Q: The target is a recombinase domain-containing protein from Gammaproteobacteria: MTRTEHQQHRQHVLNLVYPLVKAGWKIPSYQKAVNYLNAKEIRTARGNPWTRKRLFRFLQNAGYSGLWGLKQLDIAPEIASK

The starting binder is a nanobody: QVQLQESGGGLVQPGGSLRLSCAASGLSISRHAMSWYRQAPGKERELVATTIAGGGITQYADSVKGRFTISRDNAKNTVSLQMNSLKPEDTAVYYCNLRVESPDGAENYWGQGTQVTVSS

Co-folded model of the target and the binder:
């Protein structure tokens, strides 16, 4: 996977998770978010199914503290292209 | 034993400035959300500003946008709140918050608070 394809994949995952955390007044559990991604057959960059730990690590590597941190944003997250 | 210690509060005239500081010990803040909250007498505690993990992403309450700036220094394990153009309605006890998220939930740590009073 090229760097551009990797960043596009990361952005795609964020685009799916962000609306999920904004949909209600309560933050979904990590398991609920994981179940959502896996049901849509969205995989990690390495091609693995999501787990709670993989999703948490993904969010932290993208610059967020977790699902709560993502929910605090008023504007949909964008991964820097650089 | 995570501890947060606020400093920098005080009495200031309207239009004045203050800089609050929060020093964390017992845990690195570098991957966690740090926030300032405030509570005025008779009101519920409200979120003022948040710096979301890794630095660079910040959120502010509408009432303070353009006047307050949150910043973090991961090397010193501190977060600061620069408060400019202060108004009497900013009078409150200001609390530092460290939110440690995990796949299984979150833990919140709070400082003791520092009083900010904006009055003639």
């Amino acid at each position: 996977m090229t760097r551009t394809e990797h960043q596009q994949h990361r952005q795609h995952v964020l685009n799916l998770v962000y609306p999920l955390v904004k949909a209600g007044w309560k933050i979904p559990s990590y398991q609920k978010a994981v179940n959502y991604l896996n049901a849509k057959e969205i995989r990690t960059a390495r091609g693995n199914p999501w787990t709670r730990k993989r999703l948490f690590r993904f969010l932290q590597n993208a610059g967020y503290s977790g699902l709560w941190g993502l929910k605090q944003l008023d504007i949909a997250p964008e991964i820097a292209s650089k | 034993q995570v501890q947060l210690q606020e400093s920098g509060g005080g009495l200031v005239q309207p239009g004045g400035s203050l800089r609050l500081s929060c020093a964390a010990s017992g845990l690195s803040i570098s991957r966690h959300a740090m926030s300032w909250y405030r509570q005025a007498p008779g009101k519920e505690r409200e979120l003022v500003a948040t710096t979301i993990a890794g630095g660079g992403i910040t959120q502010y309450a509408d009432s303070v946008k353009g006047r307050f700036t949150i910043s973090r220094d991961n090397a010193k394990n501190t977060v600061s709140l620069q408060m400019n153009s202060l108004k009497p309605e900013d009078t409150a006890v200001y609390y530092c918050n460290l939110r440690v998220e995990s796949p299984d939930g979150a833990e919140n740590y709070w400082g003791q608070g520092t009083q900010v009073t904006v009055s003639s």

How does it sit on the target?

A: All structures and binding outcomes here are computed predictions, not measurements. Numbering runs sequentially along each chain, without an antibody scheme.

The binder's Ala33, Thr50 and Arg99 surround target Trp68, while Glu101 in CDR3 hydrogen-bonds to target Ser65 and the backbone from Gly66 to Gly69. CDR2 lies across target Tyr64, Ser65, Gly69 and Gln72 to Asp74. Binder Arg31 meets target Gln60, Pro103 rests on target Arg52, Lys53 and Phe56, and Asp104 forms a salt bridge with that arginine.

Q: Do the binder substitutions R31K, H32D and R99K improve affinity?

A: No, predicted affinity drops, so the starting design remains the incumbent, the best so far. Lys31 touches target Gln60 but loses the hydrogen bond, and Lys99 still meets target Trp68. Position 32 stays peripheral. Keeping the positive charges may not be enough, though the added aspartate could also be responsible.

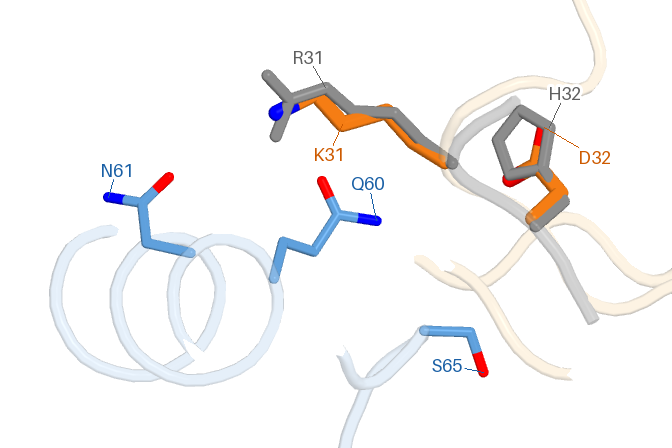
R31K and H32D near target Gln60, Asn61 and Ser65, with old side chains gray, new ones orange and target residues blue. Throughout, dashed lines are the polar contacts of just the one model drawn; the description keeps to bonds found in a majority of the models.

Q: Is R99M with E101Q an upgrade over the incumbent?

A: No, it is a large predicted downgrade, with no reliable bound arrangement. Glu101 sits at the start of a target helix, where exposed backbone NH groups favor a negative charge. Glutamine has a similar shape but is neutral, a plausible cost that cannot be separated from losing Arg99.

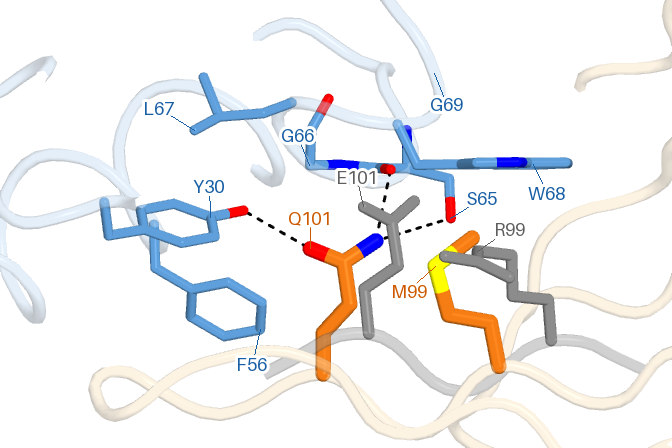
E101Q and R99M near target Ser65 to Gly69.

Q: Will R99Y, E101W, S102T and D104N let the binder engage more strongly?

A: No, far less strongly in the prediction, which cannot place the binder with confidence. Tryptophan cannot accept glutamate's hydrogen bonds, and Asn104 lacks the charge that pairs with target Arg52.

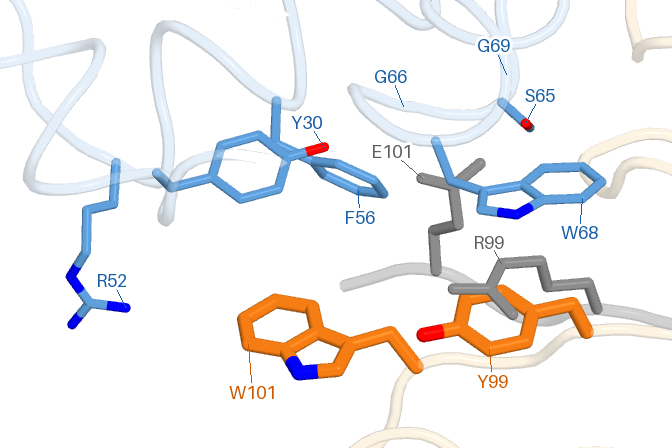
E101W and R99Y, laid onto the incumbent's pose, near target Arg52, Ser65 and Trp68.

Q: Good or bad for binding: R31F, S35D, A53S and E101M?

A: Very bad, as modelled. No dependable pose emerges. Methionine could fill roughly the space of Glu101 but offers the target backbone little polar partnership. The other three substitutions may add to the loss.

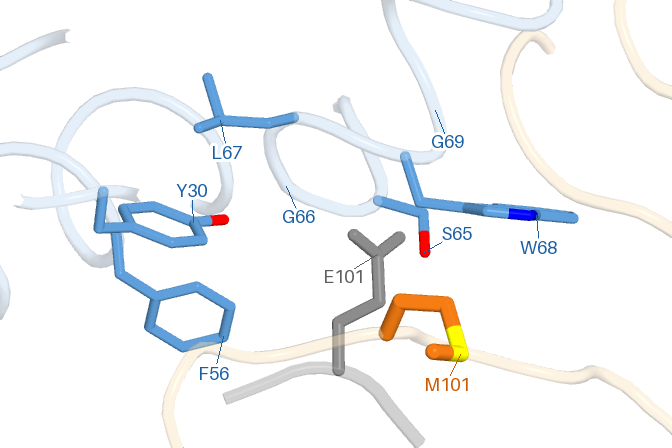
E101M near target Phe56 and Ser65 to Gly69.

Q: Could you tell me whether R31L, E101Q and S102I improve affinity?

A: No, predicted affinity drops sharply, and the binder's placement is uncertain. Arg99 is retained this time, so the shared E101Q becomes a stronger suspect, although it still is not isolated.

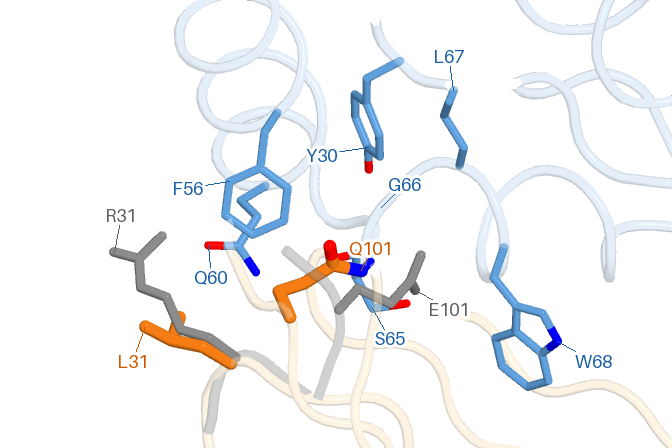
E101Q and R31L, laid onto the incumbent's pose, near target Gln60, Ser65 and Trp68.

Q: Is R99N with E101L an upgrade?

A: No, it is a steep computed downgrade, without a trustworthy complex. Asparagine has less reach toward target Trp68, and leucine would put hydrocarbon against backbone groups that need hydrogen-bond acceptors.

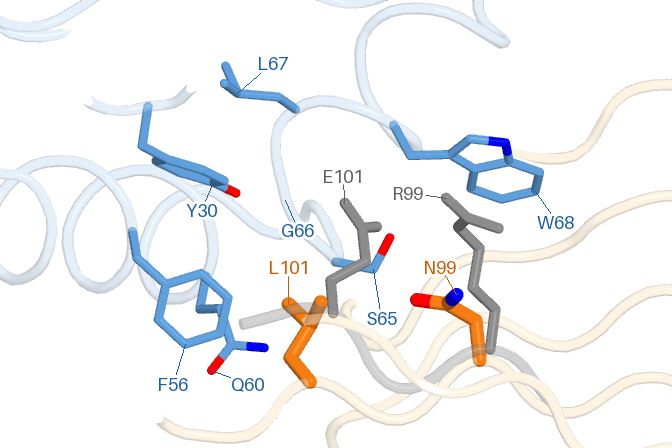
E101L and R99N, laid onto the incumbent's pose, near target Ser65 to Trp68.

Q: Will I52M, E101K and S102T make engagement stronger?

A: No, it is predicted to be much weaker, with no settled pose. Lys101 reverses the charge facing the positive end of the target helix, which probably matters more than the two milder substitutions.

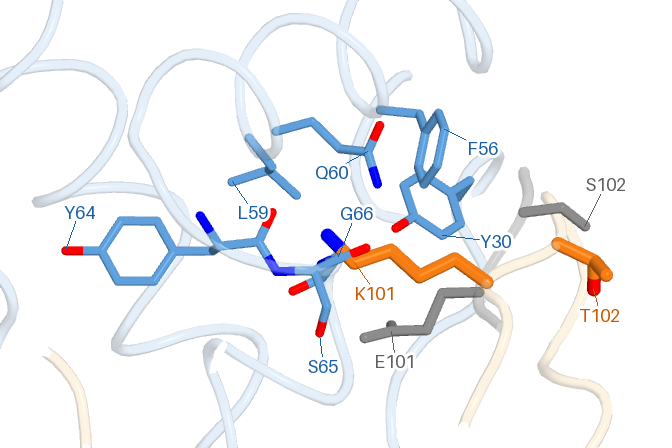
E101K and S102T, laid onto the incumbent's pose, near target Tyr30, Phe56 and Ser65.

Q: Good or bad: A53G, G54L and G55K?

A: Good for predicted binding, and this becomes the incumbent. The old glycines at 54 and 55 have no lasting contacts, whereas Leu54 and Lys55 both form backbone-to-backbone hydrogen bonds with target Gly63. Lys55 also lies against target Tyr64 and bonds to the backbone of Glu78. Gly53 gives up alanine's packing against target Ser65, but its flexibility may help the loop settle.

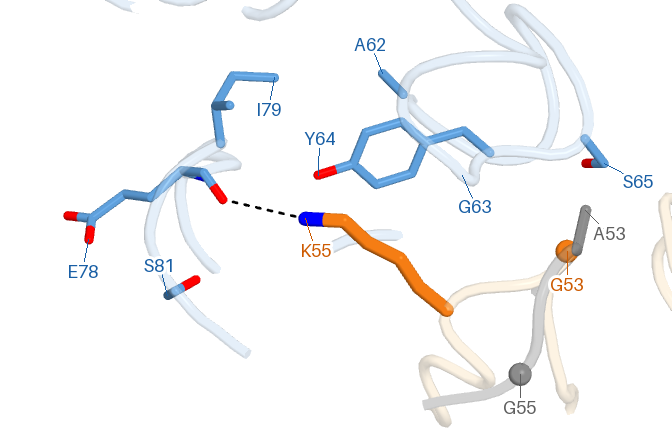
G55K and A53G near target Gly63, Tyr64 and Glu78.

Q: Do G53A, L54G, K55A and S102T improve affinity?

A: No, computed affinity drops. This trial largely undoes the previous one: positions 53 to 55 only graze target Gly63, and the bonds to Gly63 and Glu78 disappear. Thr102 remains marginal, like serine, so CDR2 is the likelier cause.

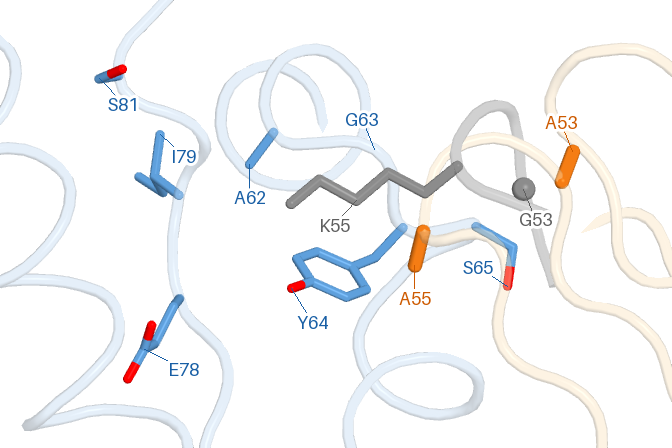
K55A and G53A near target Gly63, Tyr64 and Glu78.

Q: Is I52F with R99S an upgrade over the incumbent?

A: No, it is a large predicted downgrade. Phe52 keeps isoleucine's contacts with target Gly69 and Gln72 and adds Trp68 and Leu73, but Ser99 no longer reaches Trp68. Losing arginine's packing, crowding by the new ring, or both could explain it. Touching more residues does not ensure a better fit.

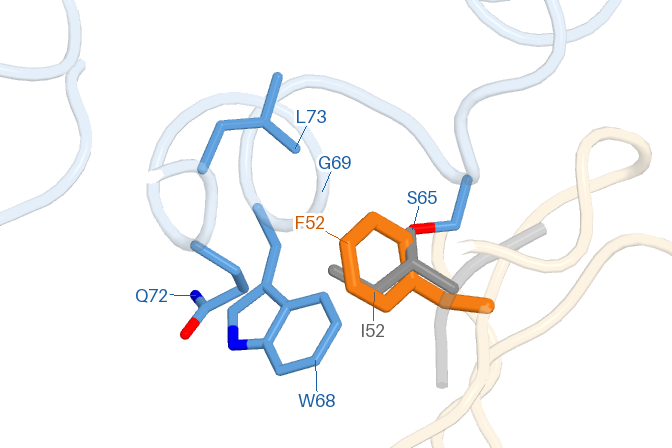
I52F near target Trp68, Gly69, Gln72 and Leu73.

Q: Will I52R, G53A, I57V and D104L let the binder engage more strongly?

A: No, far less strongly as modelled, and the pose is unreliable even with Glu101 intact. Binder position 52 takes a long, charged side chain where isoleucine fits against the helix, and Leu104 cannot form a salt bridge. Either could contribute.

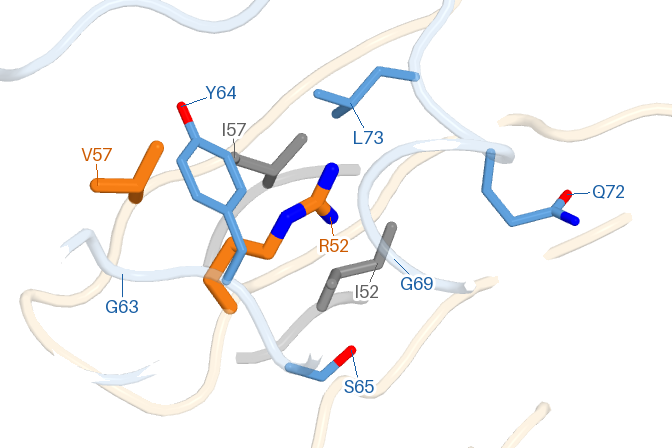
I52R and I57V near target Tyr64, Gly69 and Leu73.

Q: Good or bad for binding: A33T with S102M?

A: Good, by prediction, and both carry forward. Thr33 keeps alanine's contact with target Trp68 and adds a hydrogen bond to Ser65. Met102, like serine, only brushes target Tyr30 and Phe56. Elsewhere, Arg31 and Gln59 gain bonds to target Asn61 and Asp74 respectively, while Asp104 loses its salt bridge. The new bonds may outweigh that loss, but neither substitution can claim sole credit.

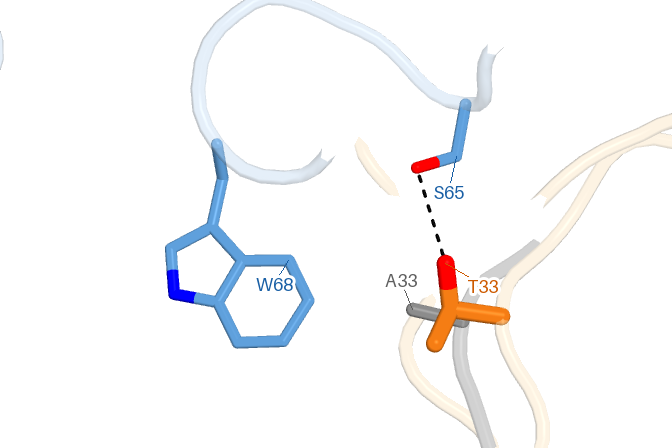
A33T near target Ser65 and Trp68.

Q: Do T33A, I52V, G56D and T58A improve affinity?

A: Yes, predicted affinity improves, making this the incumbent. Where Ile52 meets just target Gly69, Val52 also meets Tyr64 and Leu73, and its backbone bonds to Ser65. The smaller side chain may allow a closer approach. Asp56, unlike glycine, pairs its backbone with that of target Lys82, while position 58 stays out of contact. The gain comes despite losing Thr33's bond and Arg31's bonds to target Gln60 and Asn61.

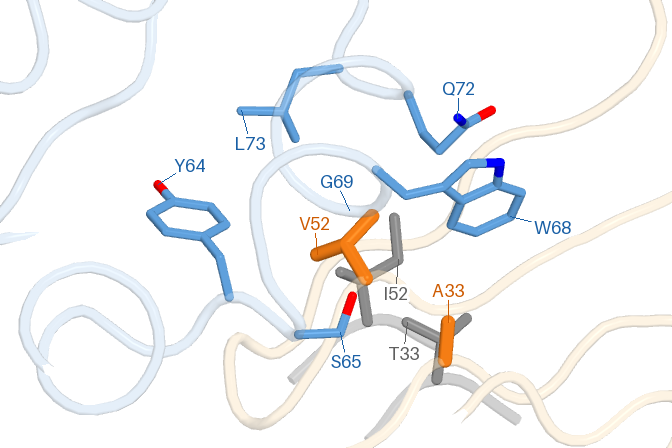
I52V and T33A near target Tyr64, Ser65, Trp68 and Leu73.

Q: Are R31Q, V52Y, K55N and E101S an upgrade?

A: No, they are a severe predicted downgrade, leaving no credible pose. Tyrosine may crowd valine's site, asparagine lacks lysine's reach, and serine lacks glutamate's length and charge, so the blame cannot be divided.

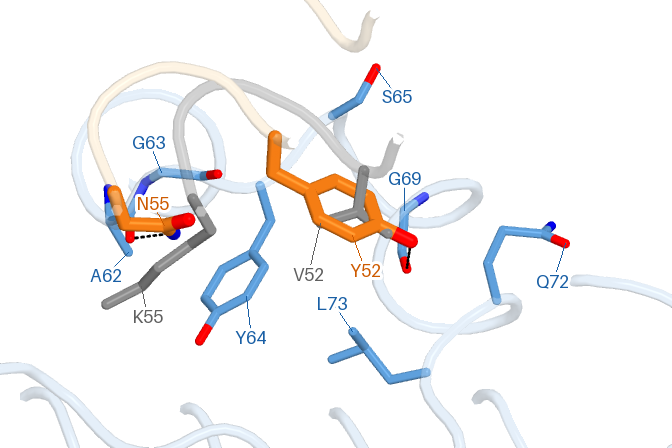
V52Y and K55N near target Gly63, Tyr64, Gly69 and Leu73.

Q: Will R31K, D56S and E101S strengthen engagement?

A: No, expected binding is far weaker and the placement is doubtful. Arg31 is now peripheral, and Asp56 bonds through backbone atoms that serine also has. That makes losing Glu101 the likeliest explanation.

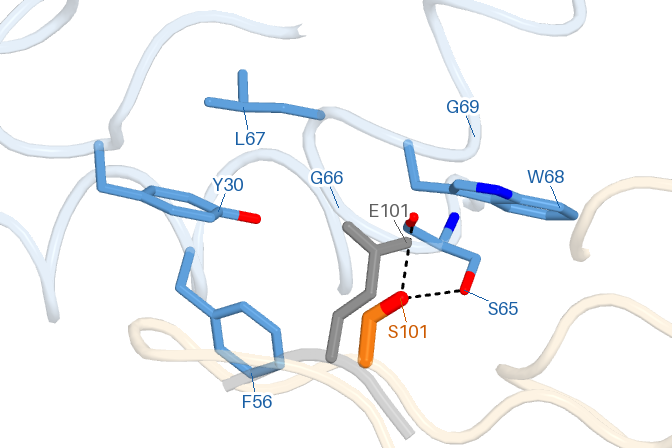
E101S near target Ser65 to Gly69.

Q: Good or bad: H32W, L54I, D56K and R99L?

A: Very bad for modelled binding. Ile54 loses target Gly63, and Lys56 loses target Lys82, perhaps through awkward branching and charge repulsion respectively. Leu99 still touches target Trp68, but binder Ala33 and Thr50 come away from it. Trp32 only skims the surface, and new contacts elsewhere do not compensate.

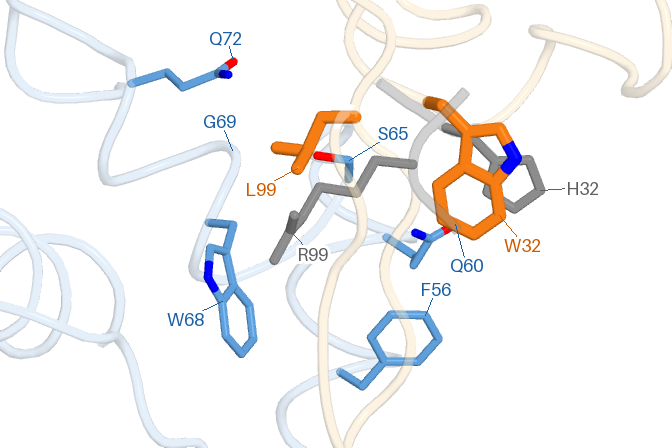
R99L and H32W near target Phe56, Gln60 and Trp68.

Q: Could you tell me whether R31Y, E101D and P103E improve affinity?

A: No, predicted affinity falls steeply, with no convincing complex. Asp101 keeps the charge but may be too short to reach the target backbone. Glu103 also replaces a rigid proline that rests against target Phe56, so length is only one candidate.

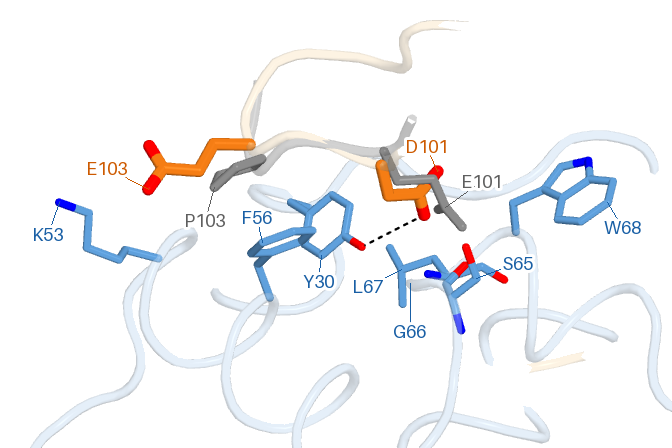
E101D and P103E near target Lys53, Phe56 and Ser65 to Trp68.

Q: Is G53T with K55N an upgrade?

A: No, it is a large computed downgrade. The incumbent's Lys55 bonds to target Gly63, Glu78, Ile79 and Ser81, whereas Asn55 merely grazes Ala62 and Gly63. Thr53 gains contact with target Tyr64 as Val52 loses it, and Asp56 loses its backbone bond. Added bulk at 53 and lost reach at 55 may both unsettle the loop.

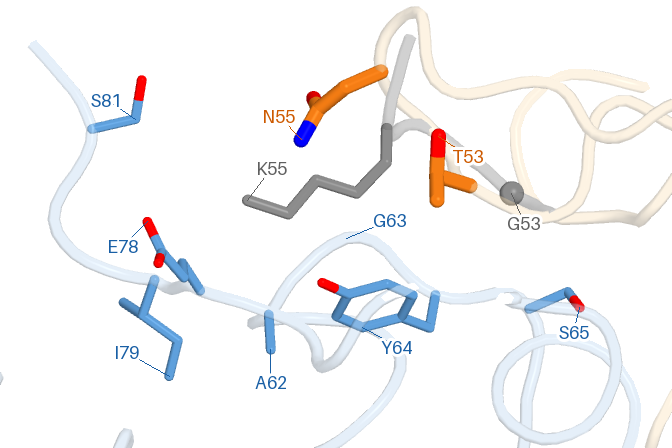
K55N and G53T near target Gly63, Tyr64, Glu78 and Ser81.

Q: Will R31Y with R99L let the binder engage more strongly?

A: No, much less strongly in the prediction, and no pose is dependable. Arg31 has little contact to lose, which points toward Arg99, whose flat, charged end suits an aromatic ring like target Trp68. Yet Leu99 does touch that ring in an earlier trial, so the bulky Tyr31 may contribute too.

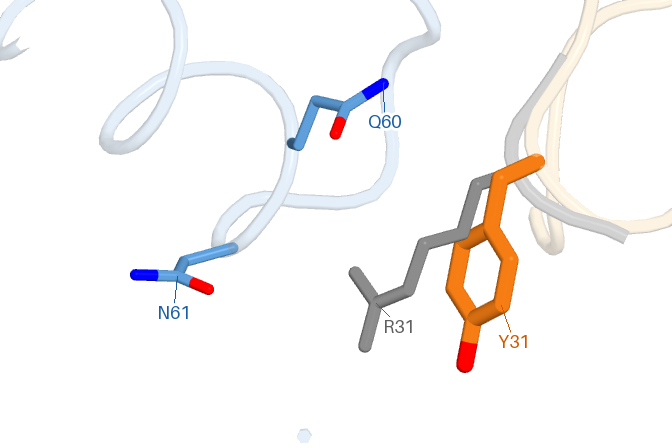
R31Y near target Gln60 and Asn61.

Q: Which design is best overall?

A: The incumbent from the thirteenth trial: QVQLQESGGGLVQPGGSLRLSCAASGLSISRHAMSWYRQAPGKERELVATTVGLKDIAQYADSVKGRFTISRDNAKNTVSLQMNSLKPEDTAVYYCNLRVEMPDGAENYWGQGTQVTVSS

It differs from the start by I52V, A53G, G54L, G55K, G56D, T58A and S102M. It is predicted to bind far better, with a confidently modelled interface.

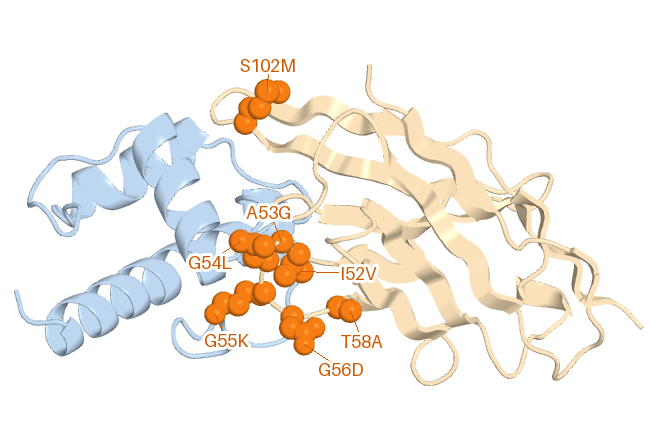
The whole final complex, with the target pale blue, the binder pale orange and side chains that differ from the start as orange spheres.

Q: What does this target want from a binder?

A: The predictions favor glutamate at binder position 101, facing the target backbone from Gly66 to Gly69, and arginine at 99 against target Trp68, alongside the small Ala33 and Thr50. Every trial replacing Glu101 or Arg99 fares worse, though neither is changed alone. Pro103 covers target Phe56, while Ile57 and Gln59 cover the area around target Leu73.

The predicted gains center on CDR2: compact, hydrophobic valine at 52, flexible glycine at 53, Leu54 and Asp56 presenting their backbones to target Gly63 and Lys82, and a long lysine at 55 reaching the target's terminal loop. These arrive in groups, so their individual worth is uncertain. The predictions favor avoiding neutral, positive or shortened side chains at 101, bulky or charged ones at 52, and short ones at 55.